# Mutating a minibinder against a Flavobacterium DinB family protein

A phenylalanine surrounded by acidic side chains marks this site on a DinB family protein from Flavobacterium. Histidines lie farther along the same helix, and a strand carrying leucine and isoleucine runs nearby. The binder is a 65-residue miniprotein with three helices.

Target sequence: MIHFYAYQIEEIIKETKKSHLININWDYSFKSSADKWSKSEVMGHLIDSAINNLRRFTESQFSEKPYLVTAYNQDELVRVNKYQKKKFEDLLKLWCQLNKQIAFILKDVSEEQLKTKINLYDLSICDLEFLIEDYITHMRHHLKQIFEE

Starting binder: MTPDERRERRLRRAGRRYARRRFGPSGFDEAELARTAEMAFRALAAAPEGFTVEEAIQRMILPLL

Backbone model:
């Protein structure tokens, strides 16, 4: 169902806002060790994932096929964006707005567009639906890391 | 044939089945299906015993996206 992915993202946004309100007094900047991300840094990583995947989901609709997807440097982006120094509320707002736009775009992706071939990091060939499914899986994984660990 | 060689053949066959099932409807040619099958095999080979091919692929790719 074409709207299934957009609906899932919309529900995740609602659930995440509720989880933050329930846990409003947590120290989201706590670092258990220097080599582990804080909850704020994990949210920052989800922002970077949203930025890169919004680009992928939109550009793949009009680009040469198979559409090339390359990795981004997760640790360097978290560091350079200074997510550790930002208030979690501000990170959450940005993450919410990016995902609202992703959900908006995904409502109009056709069944044929979901079959768009993707060159995944030179690792494999997949399609756009696989990327969307993996985006949601990755997002759920890290939200669990923030709110359930 | 050793147990390890028998396991590898089984996992490669599972990878090929996955690729055809998942990406055949998207019009992948034989070379494209072979690349996907290799990814699925590598994911299964690295995963704990009992993982489905889908679970193994998710485990392998999750840190990349």
């Amino acid at each position: 169902m074409i709207h299934f992915y957009a609906y899932q993202i919309e529900e995740i946004i609602k659930e995440t806002k509720k989880s933050h309100l329930i846990n409003i007094n947590w120290d989201y900047s706590f670092k258990s060790s220097a080599d582990k991300w804080s909850k704020s840094e994990v949210m920052g990583h989800l922002i970077d994932s949203a930025i890169n995947n919004l680009r992928r989901f939109t550009e793949s609709q009009f680009s040469e096929k198979p559409y090339l997807v390359t990795a981004y440097n997760q640790d360097e982006l978290v560091r350079v964006n200074k997510y550790q120094k930002k208030k979690f509320e501000d990170l959450l707002k940005l993450w919410c707005q990016l995902n609202k736009q992703i959900a908006f775009i995904l409502k109009d992706v056709s069944e044929e567009q979901l079959k768009t071939k993707i060159n995944l990091y030179d690792l494999s060939i997949c399609d756009l639906e696989f990327l969307i499914e993996d985006y949601i899986t990755h997002m759920r994984h890290h939200l669990k890391q923030i709110f359930e660990e | 044939m050793t147990p390890d060689e028998r396991r590898e053949r089984r996992l490669r066959r599972a990878g090929r089945r996955y690729a055809r099932r998942r990406f055949g409807p998207s019009g992948f040619d034989e070379a494209e299906l072979a690349r996907t099958a290799e990814m699925a095999f590598r994911a299964l080979a690295a995963a704990p015993e009992g993982f489905t091919v889908e679970e193994a692929i998710q485990r392998m790719i999750l840190p990349l996206l």

All structures here are modelled, and every effect on binding comes from calculation rather than experiment. Each variant is compared with its parent, the best design up to that point. Mutations are always in the binder.

## L62W

Q: Binder L62, in helix 3, lies against target H138 and H141. What does tryptophan do here?

A: L62W is predicted to stabilize the complex greatly, and this variant becomes the parent. W62 touches the same histidines, so the gain probably comes from covering them with a broad aromatic ring. Other binder residues also adjust: R35 gains hydrogen bonds to the target backbone at Y121 and S124, L64 trades target Y121 for T70, and M39 leaves target L123.

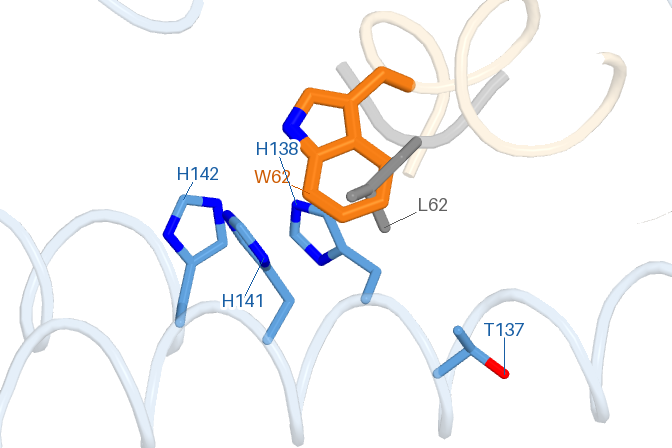
L62W beside target T137, H138, H141 and H142, with the old side chain gray, the new one orange and target residues blue. Dashes in these pictures mark polar contacts in a single prediction; a bond that most other predictions lack is treated as absent in the text.

## F23Y

Q: In helix 1, binder F23 rests against target C126, D127 and F130. How does adding a hydroxyl affect it?

A: Predicted binding is reduced, so F23 stays. Tyrosine keeps C126 and D127 but loses F130, and binder S26 loses its hydrogen bond to D127. The polar tip may keep the ring from settling against the target's phenylalanine.

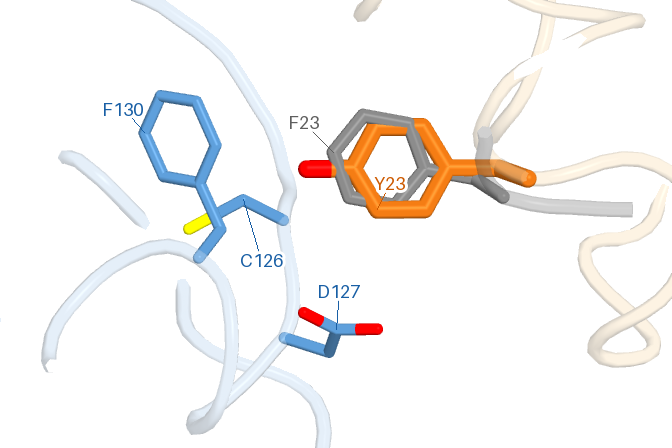
F23Y with target C126, D127 and F130.

## E32D

Q: Binder E32, in helix 2, forms a salt bridge with target K117. What happens when the acid is shortened?

A: Predicted binding is essentially unchanged, and the parent is retained. Aspartate still pairs with K117 and touches target I125, though binder R35 loses its bond to the Y121 backbone. A flexible lysine can presumably meet either acid.

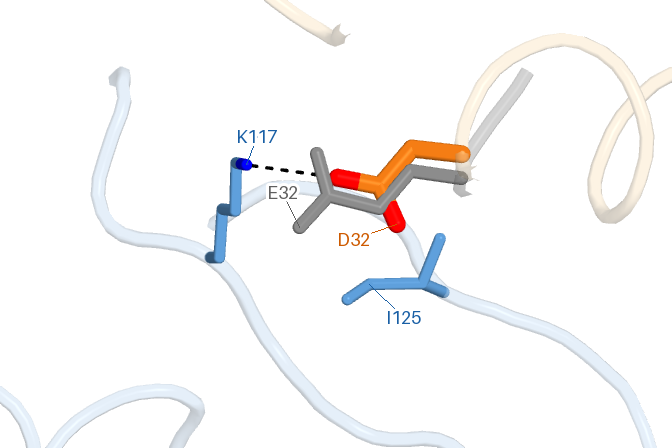
E32D with target K117 and I125.

## F28Y

Q: Binder F28 reaches from the loop after helix 1 to target K117, I125 and C126. How does tyrosine compare?

A: The variant is much less likely to bind, by the model, and is dropped. Y28 hydrogen-bonds to the target backbone at C126 and D127 but leaves K117. Binder S26 loses its bond to D127, and R35 its bonds to the target backbone. Satisfying the hydroxyl seems to cost more than it returns.

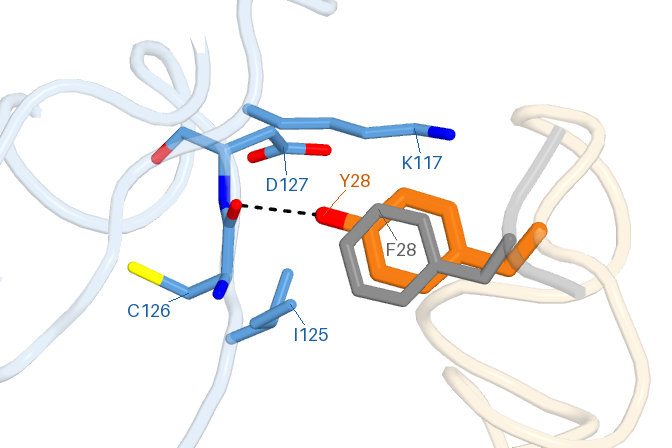
F28Y with target K117, I125, C126 and D127.

## G27R

Q: The backbone of binder G27, in the same loop, hydrogen-bonds to target K117. What follows from giving it an arginine side chain?

A: G27R is expected to hurt badly, so glycine remains. R27 keeps the backbone bond and adds salt bridges to target D127 and E129. However, binder R22, F23 and S26 all lose D127, and R22 picks up target D134. Arginine appears to displace an existing network, and the loop may also need glycine's flexibility.

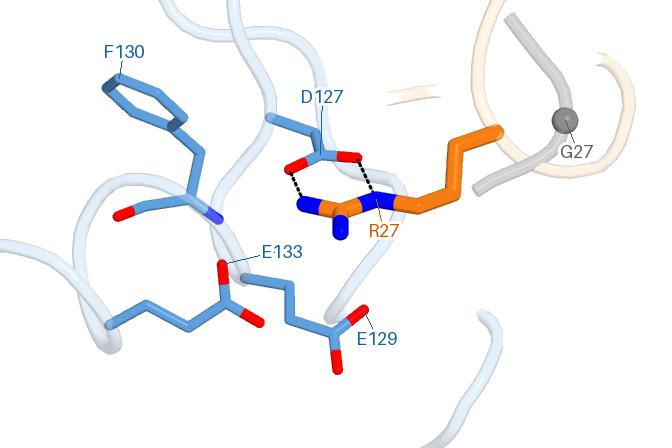
G27R with target D127, E129, F130 and E133, the old binder laid onto the new pose.

## F23Q

Q: What if binder F23 becomes a polar, nonaromatic glutamine?

A: This mutation is predicted to destabilize the complex severely and is discarded. The model cannot place the variant reliably, so no new contacts can be described. Losing the ring that covers target C126, D127 and F130 is a plausible cause.

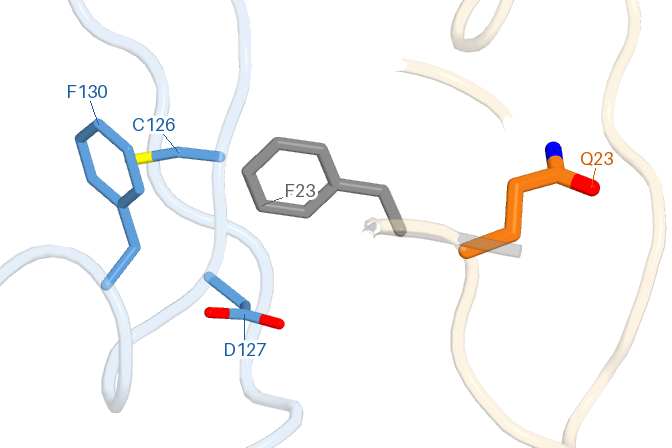
F23Q with target C126, D127 and F130, the variant laid onto the earlier design's pose.

## F28L

Q: Leucine keeps binder position 28 hydrophobic but removes the ring. What is the effect?

A: Predicted binding falls, and F28 is kept. L28 touches target K117 and I125 but not C126, while binder R35 and T36 lose hydrogen bonds to target S124. Together with F28Y, this suggests that the position needs both phenylalanine's reach and its nonpolar tip.

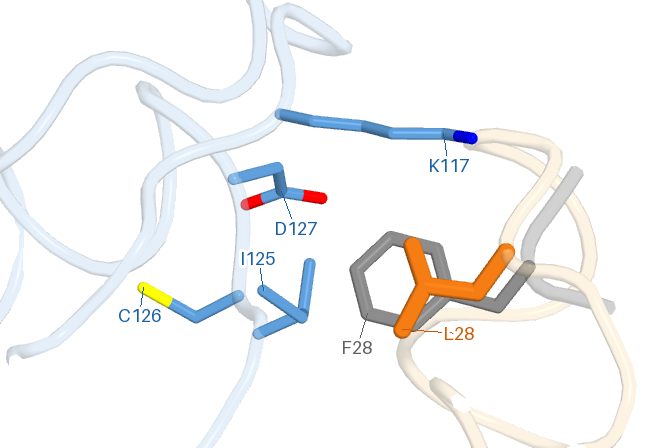
F28L with target K117, I125, C126 and D127.

## E32D, R35V and M39F

Q: These three mutations lie along helix 2, facing the target's strand residues. How do they fare together?

A: The combination is expected to help, and it becomes the parent. D32 preserves the salt bridge to target K117. V35 gives up arginine's backbone hydrogen bonds and simply touches target S124, while F39 covers target L123 as well as S124. Binder R42 gains a bond to the L123 backbone, and T36 loses one to S124. Better nonpolar packing may explain the gain. E32D is neutral alone, but the contributions of R35V and M39F cannot be separated.

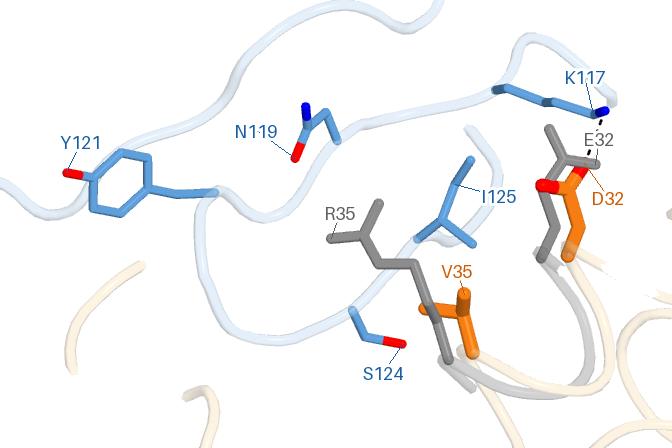
R35V and E32D with target K117, N119, Y121, S124 and I125.

## F39Y, W62R and L65F

Q: What comes of a hydroxyl at binder position 39, a charge at 62 and a ring at the C-terminus?

A: Predicted binding is sharply reduced, and none is carried forward. Y39 keeps target L123 and S124, and F65 adds target L131 and Y135. R62 retains H141 but loses H138 and a backbone hydrogen bond to target Q74. Given the effect of L62W, removing tryptophan is a reasonable suspect, though this variant does not isolate it.

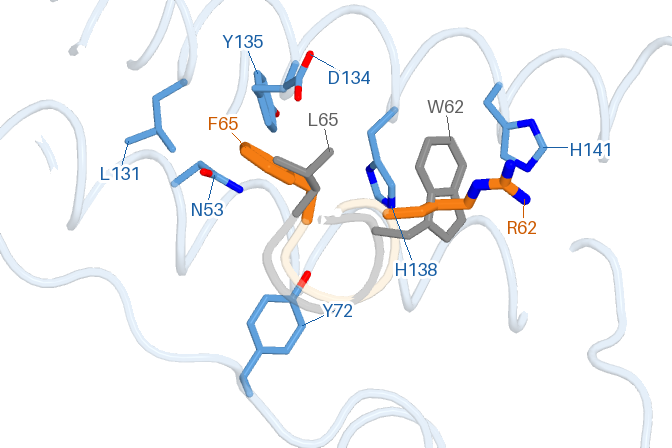
L65F and W62R with target N53, Y72, L131, D134, Y135, H138 and H141.

## L65F

Q: Binder L65 touches target D134 and H138. What does phenylalanine do there on its own?

A: The model finds no clear change in binding, so L65 stays. The ring adds target L131 and Y135, and the residue's backbone trades a bond to target N53 for one to H138. Binder I57 loses target F130. Extra contacts evidently need not bring a gain, and the previous variant's drop probably involves F39Y or W62R.

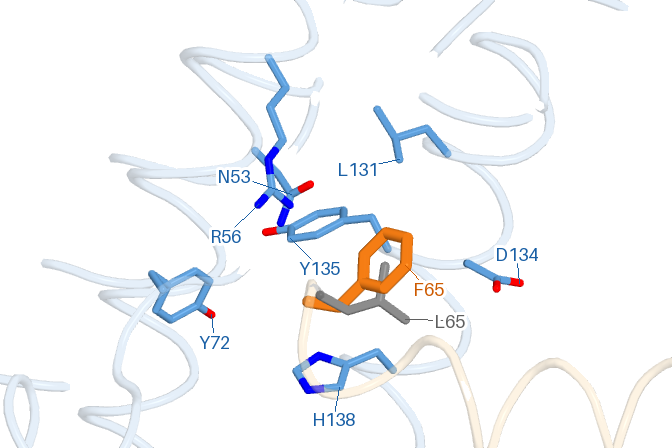
L65F with target N53, R56, Y72, L131, D134, Y135 and H138.

## R22H, R42M and L64M

Q: With one mutation in each helix, what happens when the binder loses two arginines and a leucine?

A: The complex is predicted to be strongly destabilized, and the parent stands. R22 forms salt bridges with target D127 and E133 and touches F130, whereas H22 holds no lasting contact. M42 loses arginine's bond to the target L123 backbone, and M64 keeps most of leucine's partners except target T70. The lost salt bridges are a likely cause, but R22H is not tested alone.

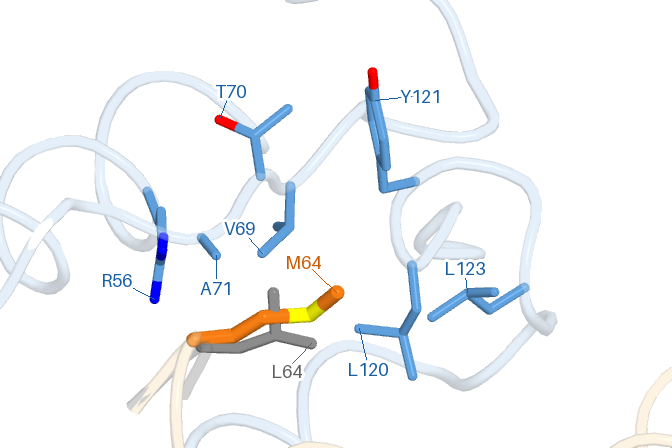
L64M with target R56, V69, T70, A71, L120, Y121 and L123.

## R22M, F28K and F39L

Q: How does the binder respond when R22 turns nonpolar, F28 turns positive and F39 shrinks?

A: It is less likely to bind, by the model, and the mutations are dropped. The pose moves. M22 merely touches target E133, K28 abandons K117, I125 and C126 for salt bridges to D127 and E129, and L39 leaves L123 while gaining C126 and F130. The new charge pairs apparently do not make up for the lost contacts, though no single mutation can be blamed.

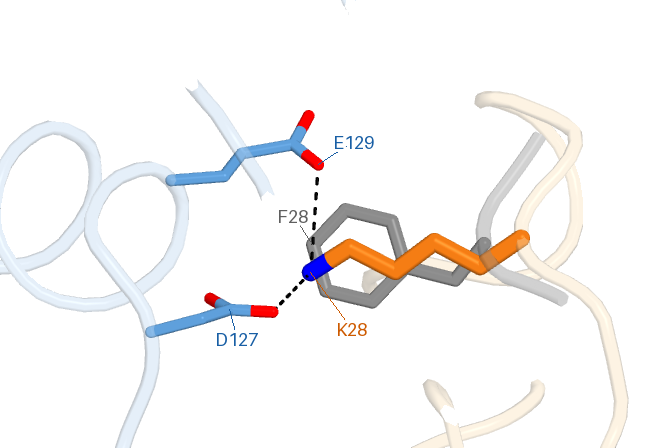
F28K with target D127 and E129, the old binder laid onto the new pose.

## F23Y

Q: What does tyrosine do at binder position 23 now that helix 2 has changed?

A: F23Y is again expected to hurt, and F23 is retained. The ring once more loses target F130, and this time binder W62 loses its backbone bond to target Q74. The repeated loss of F130 supports the idea that this ring-to-ring contact matters.

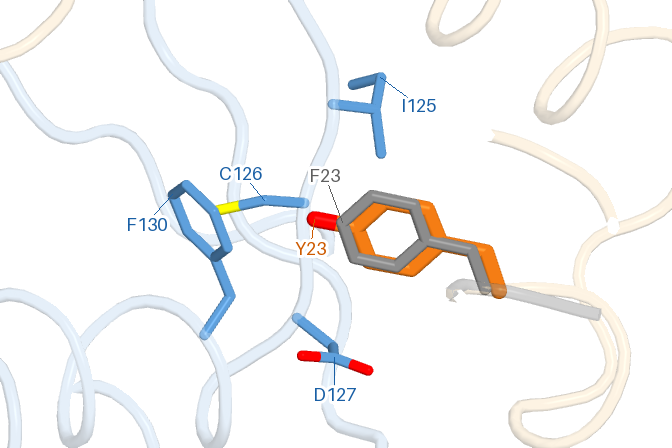
F23Y with target I125, C126, D127 and F130.

## F28M, F39K and I57L

Q: What results from replacing binder F28 and F39 with flexible chains while swapping I57, in helix 3, for its isomer?

A: Predicted binding drops steeply, leaving the parent in place. M28 keeps target I125 and C126 but loses K117 and D127. K39 trades target L123 for D122, and L57 still touches target F130. The missing rings seem the likelier cause, although their effects are entangled.

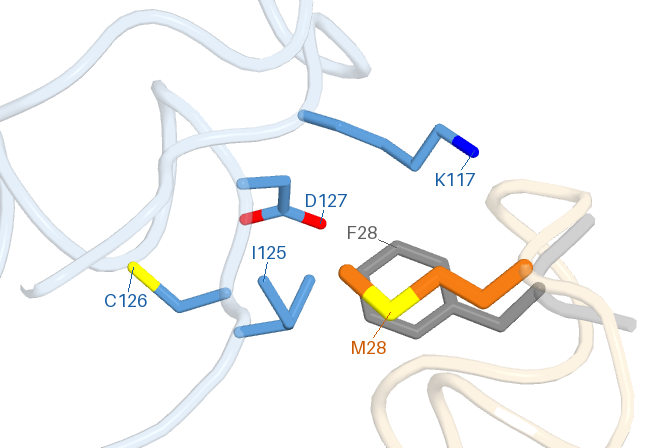
F28M with target K117, I125, C126 and D127.

## R42Q

Q: Binder R42, in helix 2, hydrogen-bonds to the backbone of target L123. What does neutral glutamine do?

A: Predicted binding is improved, and R42Q is carried forward. Q42 has no persistent target contact, so its own interactions do not explain the gain. In helix 3, W62 gains a hydrogen bond to target D134 and contact with T137, and I61 trades D134 for target Y121. Binder I57 loses F130, and L64 loses a bond to target R56. Removing arginine may let this helix settle differently.

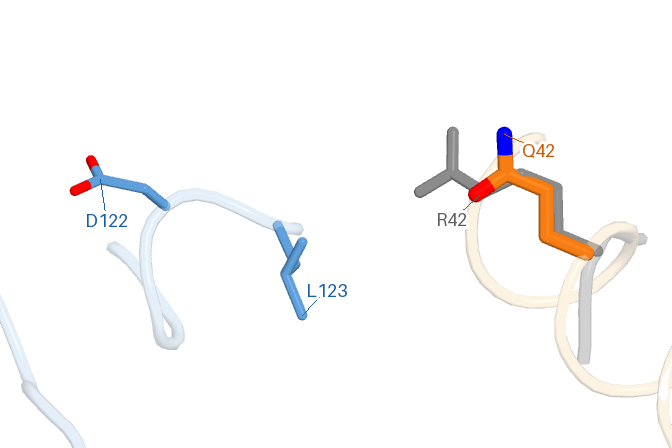
R42Q with target D122 and L123.

## V35L

Q: Binder V35 sits against target S124. How does the longer leucine fare?

A: V35L is predicted to destabilize the complex, so valine stays. L35 only grazes target S124 and I125. Binder W62 loses its new links to D134 and T137, and I61 leaves Y121. The compact valine may fit better against the strand.

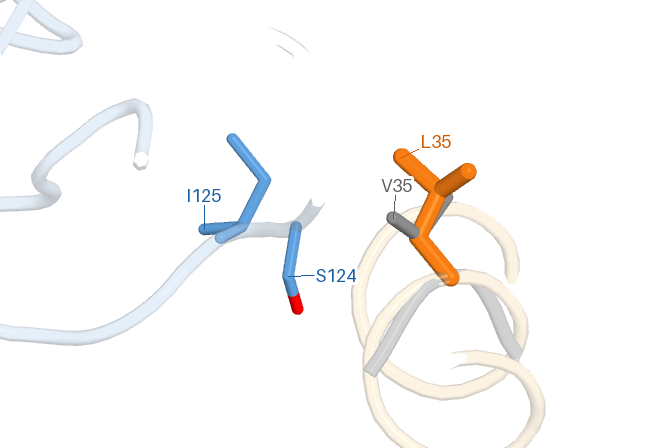
V35L with target S124 and I125.

## What this target wants from a binder

The best design carries E32D, R35V, M39F, R42Q and L62W. It is predicted to bind far better than the starting binder, with a confidently modelled interface.

Final binder: MTPDERRERRLRRAGRRYARRRFGPSGFDEADLAVTAEFAFQALAAAPEGFTVEEAIQRMIWPLL

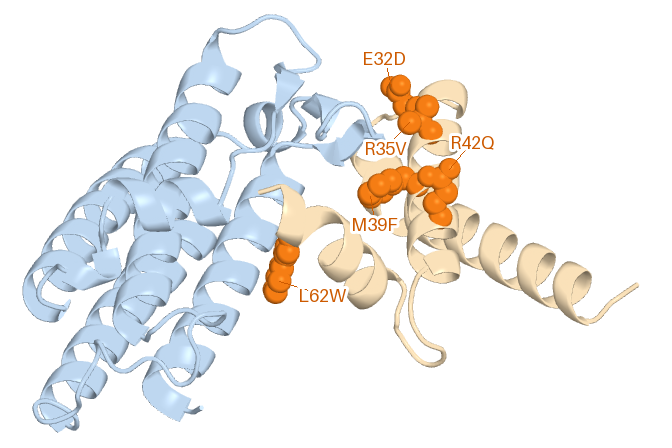
The whole final complex, with the target pale blue, the binder pale orange and side chains that differ from the start as orange spheres.

The predictions favor aromatic side chains at key binder positions: tryptophan at 62 over target H138 and H141, phenylalanine at 23 against F130, and phenylalanine at 28 spanning K117, I125 and C126. Phenylalanine at 39 over target L123 also appears suitable, though it is supported only in combination.

Around these, the model favors glycine at 27, either acid at 32 opposite target K117, valine over leucine at 35, and glutamine over arginine at 42. Arginine at 22, paired with target D127 and E133, looks worth keeping, although it is never changed alone. Position 65 accepts leucine or phenylalanine.

The predictions argue against adding hydroxyls to the rings at 23 and 28, replacing those rings with nonaromatic chains, or introducing loop charges that compete for target D127. Here, a new hydrogen bond or salt bridge is not expected to help if it disrupts the contacts already in place.